A protein surface that mixes oily and charged groups poses a double problem. A binder must cover the nonpolar side chains with a matching shape, yet leave the nearby charges either paired or in water. The site considered here, on a T9SS type A sorting domain-containing protein from Candidatus Poseidoniales, is of this kind: its strands carry aromatic, aliphatic and charged residues, and a partly nonpolar loop lies beside them.

Target sequence: MQNTNYLNILENEDHTPSEYSLLPAYPNPFNGLVNIPFAVPYQTNSKIIIFNVIGQKVNEISIEHFGTGKHTINWNGENELGHDVGSGIYFAQLDIEGARDFQKLVYLK

Starting binder, a helical miniprotein of 69 residues: DAVEAFQNLMLALLMVADDDGELAEELVEALKEKLKKYGSKNFKKALKKLSPKERKKFKKVAKKYFAKQ

Modelled complex:
Amino acid sequence: MQNTNYLNILENEDHTPSEYSLLPAYPNPFNGLVNIPFAVPYQTNSKIIIFNVIGQKVNEISIEHFGTGKHTINWNGENELGHDVGSGIYFAQLDIEGARDFQKLVYLK
Amino acid sequence: DAVEAFQNLMLALLMVADDDGELAEELVEALKEKLKKYGSKNFKKALKKLSPKERKKFKKVAKKYFAKQ
């Protein structure tokens, strides 16, 4: 990859969020709904994946429609079928273009 | 699938290893159980899906916890 993106002078002079990130979720612990704030440097196809302590994905939430800046999504403790996943520890994962960030979610219903 | 579950556990372990040792141990036990159930092939595939930096860090952290055996 020897194009001018290595010279990415504008990326080194960050004027907006330079990477995807997850911000602290709240409330945490949560008993019904948890807000998961995140930042994106630009709009792209991406999702936040939620998985449990044995590594199983329980849900995913598309964030492809959000543009540059900070945003918030939420999760109600349900899997993709709308069933409650049960009290426990979960992880929210943002993964895009090789960058990854995580938040630990404590669900106490 | 097994490869995805291994990867999720590896990444979660990297997140918590320095902050929550009890959770880190729980995640290591889940990795061991999946390794026992699914064998090393899928574990190695998941390891290859990590970035080089993540893979190096995971091997260091895993060595610490597997050495307690």

All structures and binding effects described here are computed, and none has been measured. Each design is made from the best binder so far, called the template, and is compared with it.

## Design 1: acidic residues

Asp20Glu/Glu54Leu alters the binder's loop residue Asp20, which forms a salt bridge with the target's Lys104, and Glu54 in helix 4, which forms one with the target's Arg100. With these mutations, predicted affinity falls sharply. No reliable bound structure emerges. Glutamate keeps the charge at position 20, whereas leucine cannot pair with arginine, so the change at 54 is the likelier cause, though it is not tested alone.

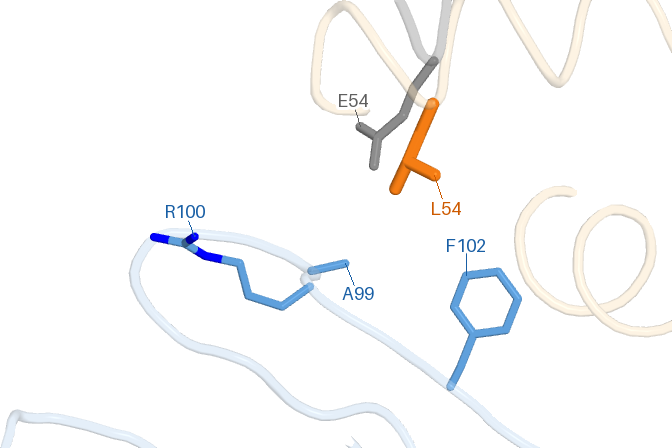
Glu54Leu near the target's Arg100 and Phe102, with the old side chain gray, the new one orange and target residues blue. Dashes in these pictures mark polar contacts in a single prediction; the description keeps to bonds found in a majority of the models.

## Design 2: the loop and helix 2

Asp20Gly/Leu27Met replaces the binder's partner for target Lys104, along with a leucine that rests against target Val53 and Phe91. For the complex, this variant is predicted to be strongly affinity-reducing, and its binding geometry is uncertain. Glycine removes a charge and loosens the loop, while methionine is more flexible than leucine. Either could be responsible.

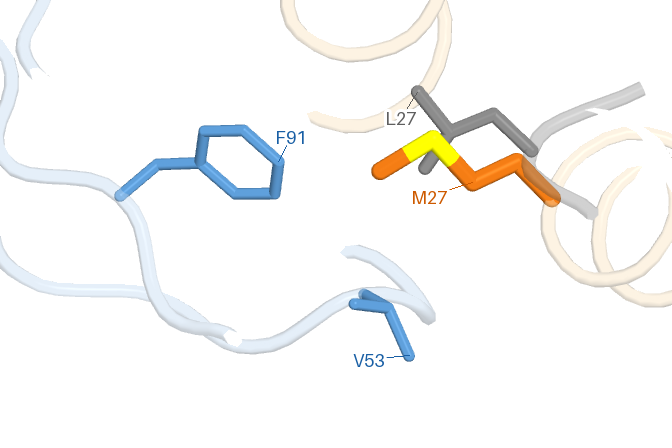
Leu27Met with the target's Val53 and Phe91.

## Design 3: along helix 1

In Ala5Asn/Leu11Gly, the original alanine touches the target's Gly55, and the leucine lies against its Arg100 and Phe102. Given these mutations, predicted binding rises, and the design becomes the template.

Asn5 still meets Gly55, while Gly11 only grazes Phe102. The binder's Lys34 also loses its hydrogen bond to the backbone of target Ile54. The contacts therefore do not explain the gain. Removing leucine may let the helix settle more comfortably, but neither mutation can be credited alone.

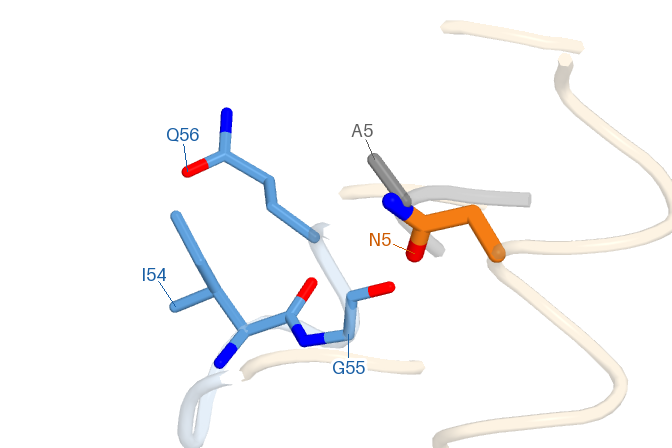
Ala5Asn beside the target's Ile54, Gly55 and Gln56.

## Design 4: loop aspartates

Asp18Glu/Asp20Val changes the binder's Asp18, which has no lasting contact with the target, and Asp20, the partner of target Lys104. In silico, the pair should lower affinity greatly. The binder cannot be placed with confidence. Valine cannot form the salt bridge, and its branched side chain may suit the loop poorly. That seems a likelier cause than the conservative change at 18.

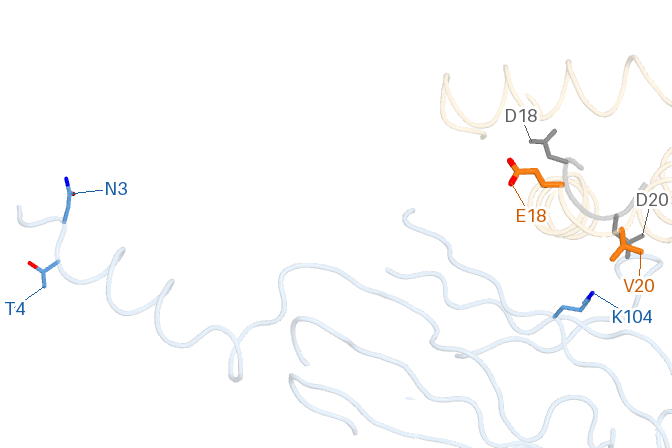
Asp18Glu/Asp20Val with the target's Asn3, Thr4 and Lys104.

## Design 5: helices 2 and 4

Leu23Ala/Lys57Asp shortens a leucine that covers the target's Ile89 and Phe91, and reverses the charge of a binder lysine with no steady target contact. After these mutations, the binder is expected to show a large loss in affinity relative to the template. No dependable model of the complex results. Alanine probably leaves the nonpolar patch poorly covered, although the charge reversal could also disturb the binder.

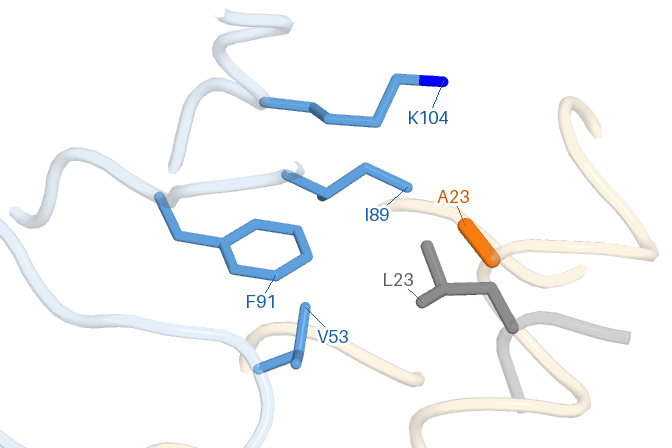
Leu23Ala with the target's Val53, Ile89, Phe91 and Lys104.

## Design 6: neighbors in helix 2

Glu26Gly/Leu27Met changes adjacent binder residues that both touch target Val53, with the leucine also reaching Phe91. With the template as baseline, the pair lowers predicted affinity substantially.

The binder shifts on the target. Met27 keeps the leucine's partners and binder Val16 reaches Phe91, but Gly26 makes no stable contact and binder Lys34 leaves target Ile54. Glycine may weaken the helix as well as uncover Val53. Leu27Met is also suspect, since it is shared with design 2.

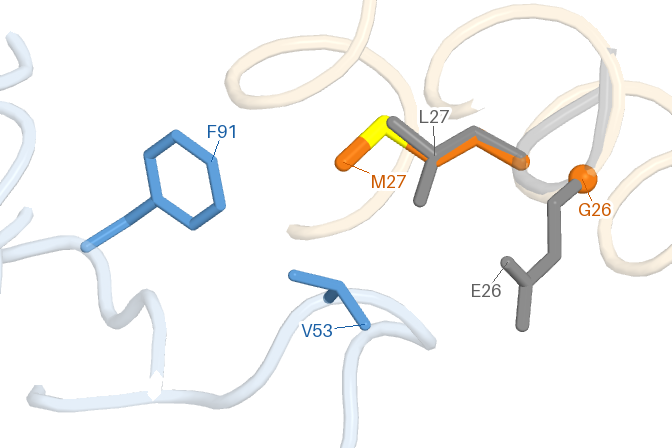
Glu26Gly/Leu27Met near the target's Val53 and Phe91, with the old binder laid onto the new pose.

## Design 7: position 12

Ala12Met replaces a methyl group that sits against the target's Phe51 and Phe91. With this mutation, computed affinity falls steeply.

Met12 keeps those partners and adds target Phe102. The binder's Gln7, Asn8 and Val16 gain contacts with the target's Arg100, Gln93 and Phe91, respectively. However, Asn8 loses its hold on target Gly55, including the hydrogen bond, and binder Leu27 parts from Phe91. The longer side chain seems to act as a wedge, making new contacts at the expense of a better fit.

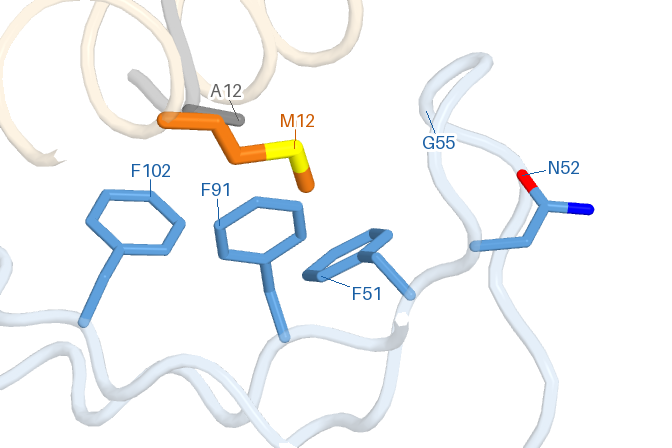
Ala12Met among the target's Phe51, Asn52, Gly55, Phe91 and Phe102.

## Design 8: position 7

Gln7Tyr changes a helix 1 residue that only brushes the target's Arg100. For the complex, this variant is predicted to be affinity-enhancing, and it is carried forward as the template.

Tyr7 lies against Arg100 and hydrogen-bonds to it through its own backbone. An aromatic ring offers a broad surface to arginine's flat, charged end and aliphatic stem, which plausibly explains the gain. Because the mutation is made alone, the credit belongs to it.

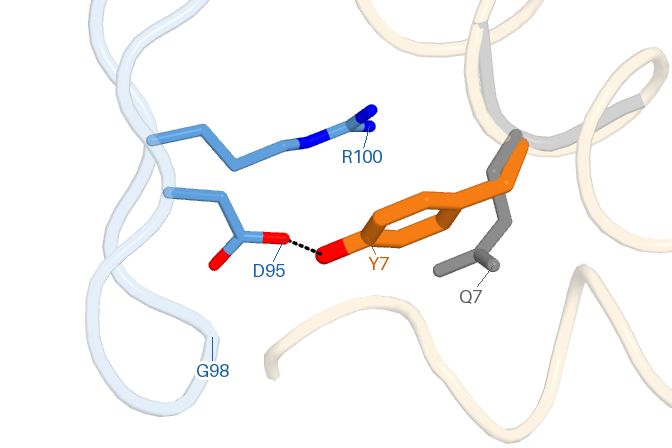
Gln7Tyr with the target's Asp95, Gly98 and Arg100.

## Design 9: facing the phenylalanines

Ala12Ser/Met15Phe changes the alanine over target Phe51 and Phe91, and a methionine spanning target Phe91, Phe102, Gln103 and Lys104. Given this pair, predicted binding stays about level, and the template is retained.

Ser12 keeps the alanine's contacts, so a small residue appears to fit. Phe15 keeps the methionine's partners except Lys104, and binder Val16 now touches Phe91. Both mutations may be neutral, or the cost of placing a hydroxyl against nonpolar rings may cancel a gain from phenylalanine.

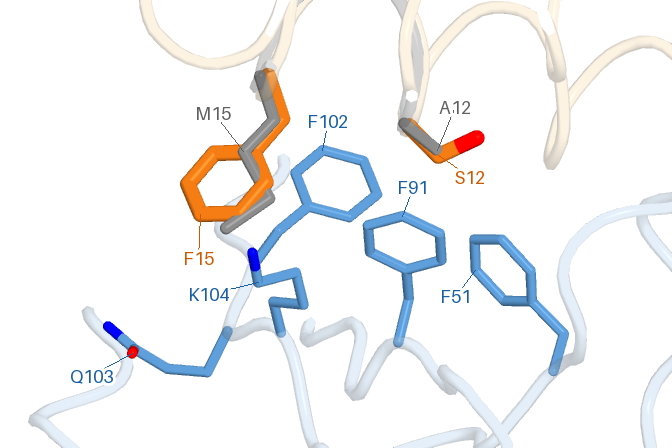
Ala12Ser/Met15Phe with the target's Phe51, Phe91, Phe102, Gln103 and Lys104.

## Design 10: positions 11 and 50

Gly11Tyr/Leu50Trp enlarges binder residues at the fringe of contact: Gly11 skims target Arg100 and Phe102, and the loop residue Leu50 skims Arg100. In silico, these mutations should lower affinity markedly. The bound arrangement becomes uncertain. Large rings may crowd the region around Arg100, consistent with the gain when position 11 was made smaller, but their separate effects are unknown.

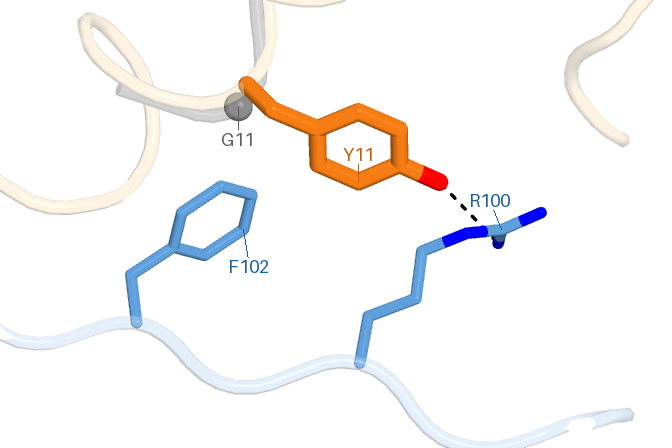
Gly11Tyr near the target's Arg100 and Phe102.

## Design 11: positions 15 and 26

Met15Phe/Glu26Gln changes the methionine over target Phe91, Phe102, Gln103 and Lys104, and the glutamate against target Val53. After these mutations, the binder is expected to show a gain in affinity, and it becomes the new template.

Phe15 meets Phe91, Phe102 and Gln103, binder Val16 joins it on Phe91, and Gln26 stays against Val53. A phenyl ring may suit the aromatic patch, and a neutral amide may be easier than a carboxylate to place beside valine. Design 9 also carried Phe15 without improving, so the gain cannot be assigned to that ring alone.

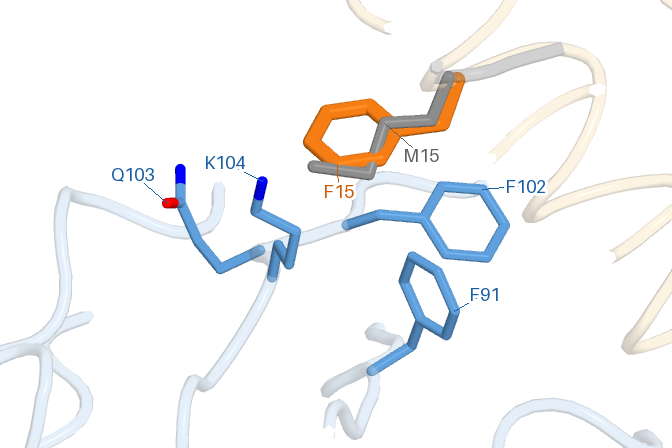
Met15Phe with the target's Phe91, Phe102, Gln103 and Lys104.

## Design 12: position 34

Lys34Tyr replaces a helix 2 lysine that leans on the target's Ile54. With the template as baseline, it leaves predicted affinity essentially unchanged and is not adopted. Tyr34 keeps the contact and adds a hydrogen bond to the backbone of Ile54. At the edge of an interface, such a bond may do little more than replace one with water.

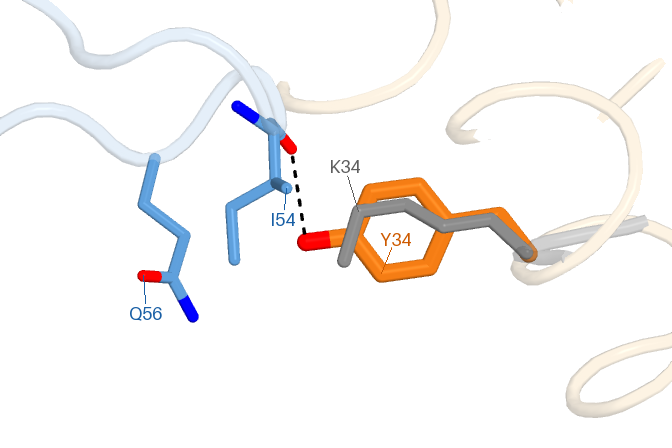
Lys34Tyr beside the target's Ile54 and Gln56.

## Design 13: position 23

Leu23Tyr changes the binder leucine that covers target Ile89 and Phe91. With this mutation, modelled affinity falls a long way.

Tyr23 keeps both partners and reaches target Lys104, but the binder's Gln26 and Leu27 lose touch with target Val53. The ring probably props helix 2 away from the target's loop. Together with design 5, this suggests that the position needs a nonpolar side chain of about leucine's size.

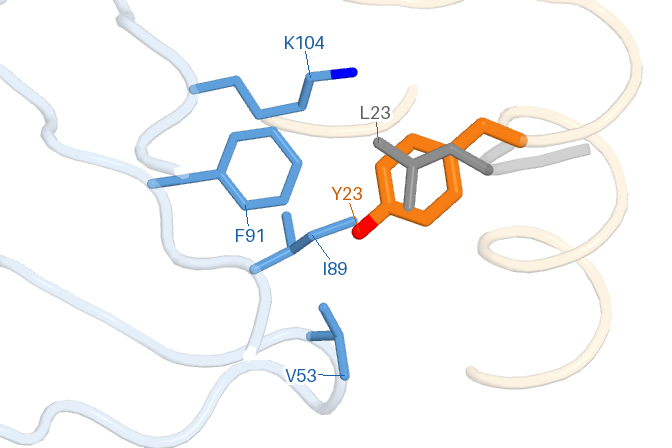
Leu23Tyr with the target's Val53, Ile89, Phe91 and Lys104.

## Design 14: positions 34 and 68

Lys34Tyr/Lys68Gly changes the lysine against target Ile54 and another near the binder's C-terminus that has no regular target contact. For the complex, this variant is predicted to be roughly affinity-neutral, and the template stands. Tyr34 again touches Ile54 and bonds to its backbone, while Gly68 stays out of the interface. The terminal lysine appears dispensable.

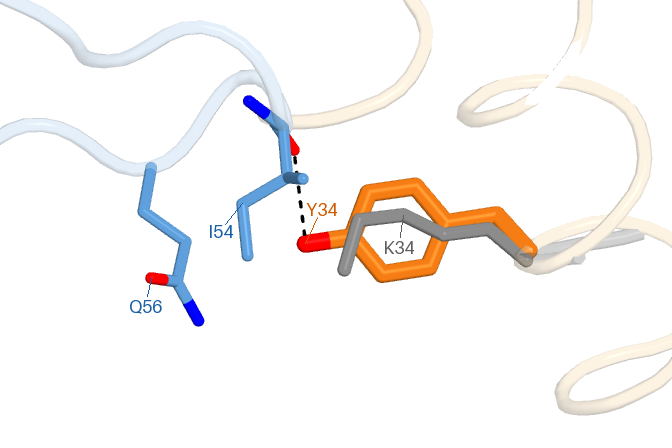
Lys34Tyr with the target's Ile54 and Gln56.

## Design 15: position 8

Asn8His replaces a binder residue that touches target Phe51 and Gly55 and hydrogen-bonds to the backbone of Gly55. Given this mutation, predicted binding holds about level, and asparagine is kept. His8 reproduces all of these interactions. Its ring nitrogen can donate a hydrogen bond much as the amide does, which probably makes the residues interchangeable here.

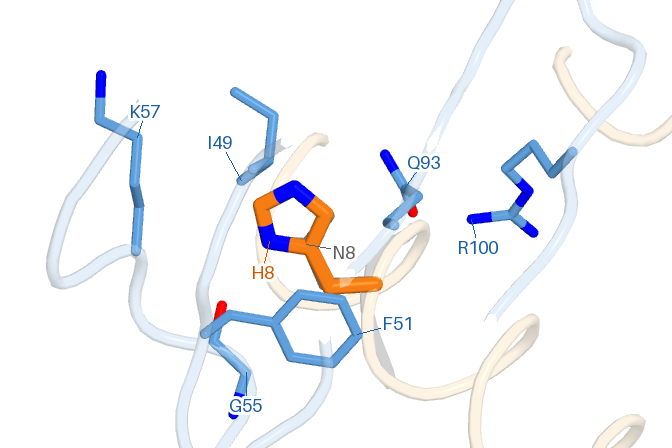
Asn8His among the target's Ile49, Phe51, Gly55, Lys57, Gln93 and Arg100.

## Design 16: positions 20 and 34

Asp20Glu/Lys34Tyr changes the binder residues that meet target Lys104 and Ile54, respectively. In silico, the pair should not appreciably alter affinity, so the template remains.

Glu20 preserves the salt bridge and also lies along Lys104, while Tyr34 behaves as before. Charge thus seems to matter more than length at position 20. This strengthens the case against Glu54Leu in design 1, although the template has since changed.

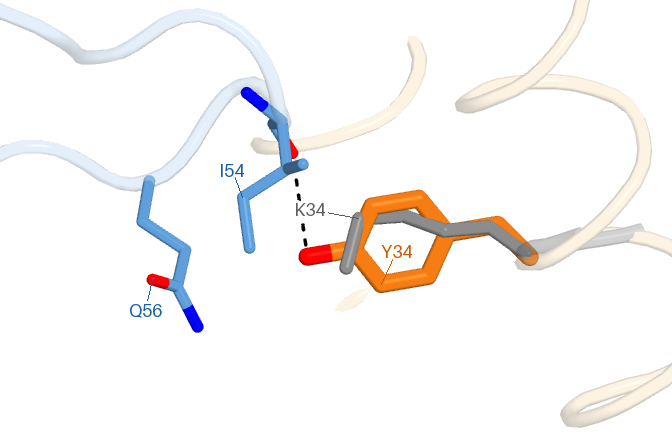
Lys34Tyr next to the target's Ile54 and Gln56.

## Design 17: helices 3 and 4

Phe43Tyr/Ala67Pro changes binder residues that make no persistent contact with the target. After these mutations, the binder is expected to show near parity in affinity with the template, and they are not kept. Neither new residue engages the target. The added hydroxyl is a modest change, and proline probably disrupts little so near the end of the chain.

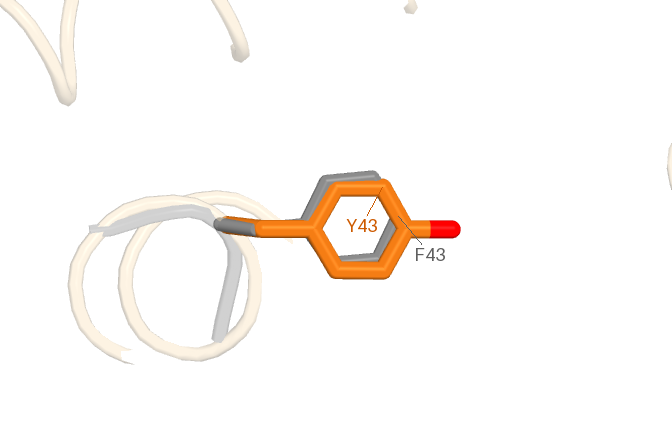
Phe43Tyr, with no target residue close enough to be drawn.

## What the site asks of a binder

The best binder is design 11, carrying Ala5Asn/Gln7Tyr/Leu11Gly/Met15Phe/Glu26Gln. Its predicted affinity is far above that of the starting binder, and its interface is modelled with confidence. In this complex, Tyr7 also hydrogen-bonds to the target's Asp95.

Final sequence: DAVENFYNLMGALLFVADDDGELAEQLVEALKEKLKKYGSKNFKKALKKLSPKERKKFKKVAKKYFAKQ

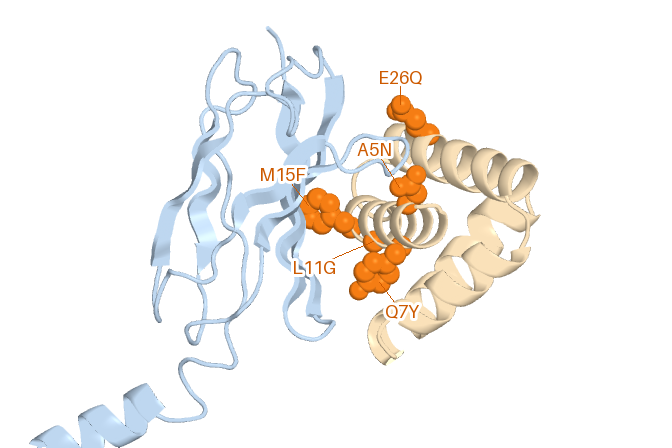
The whole final complex, with the target pale blue, the binder pale orange and side chains that differ from the start as orange spheres.

The predictions favor a closely fitted nonpolar center over the target's Phe51, Ile89, Phe91 and Phe102. On the binder, this means a small residue at 12, phenylalanine at 15 with Val16 beside it, and leucines at 23 and 27. The target's loop from Val53 to Gly55 is held by the binder's Asn5, Leu9, Gln26, Leu27, Ala30 and Lys34, and by asparagine or histidine at 8, which bonds to the backbone of Gly55.

Around this center, the predictions favor an acidic residue at binder position 20 for target Lys104, and Glu54 and Tyr7 for target Arg100. Glycine at 11 and the choices at 5, 15, 26, 27 and 54 rest only on paired mutations and are less certain. Binder positions 34, 43, 67 and 68 tolerate the changes tried.

The predictions disfavor extra bulk at binder positions 12 and 23 and, more tentatively, loss of either acidic partner, alanine at 23, glycine at 26, methionine at 27 and large rings at 11 and 50. A new contact appears worthwhile only when it leaves the rest of the interface seated.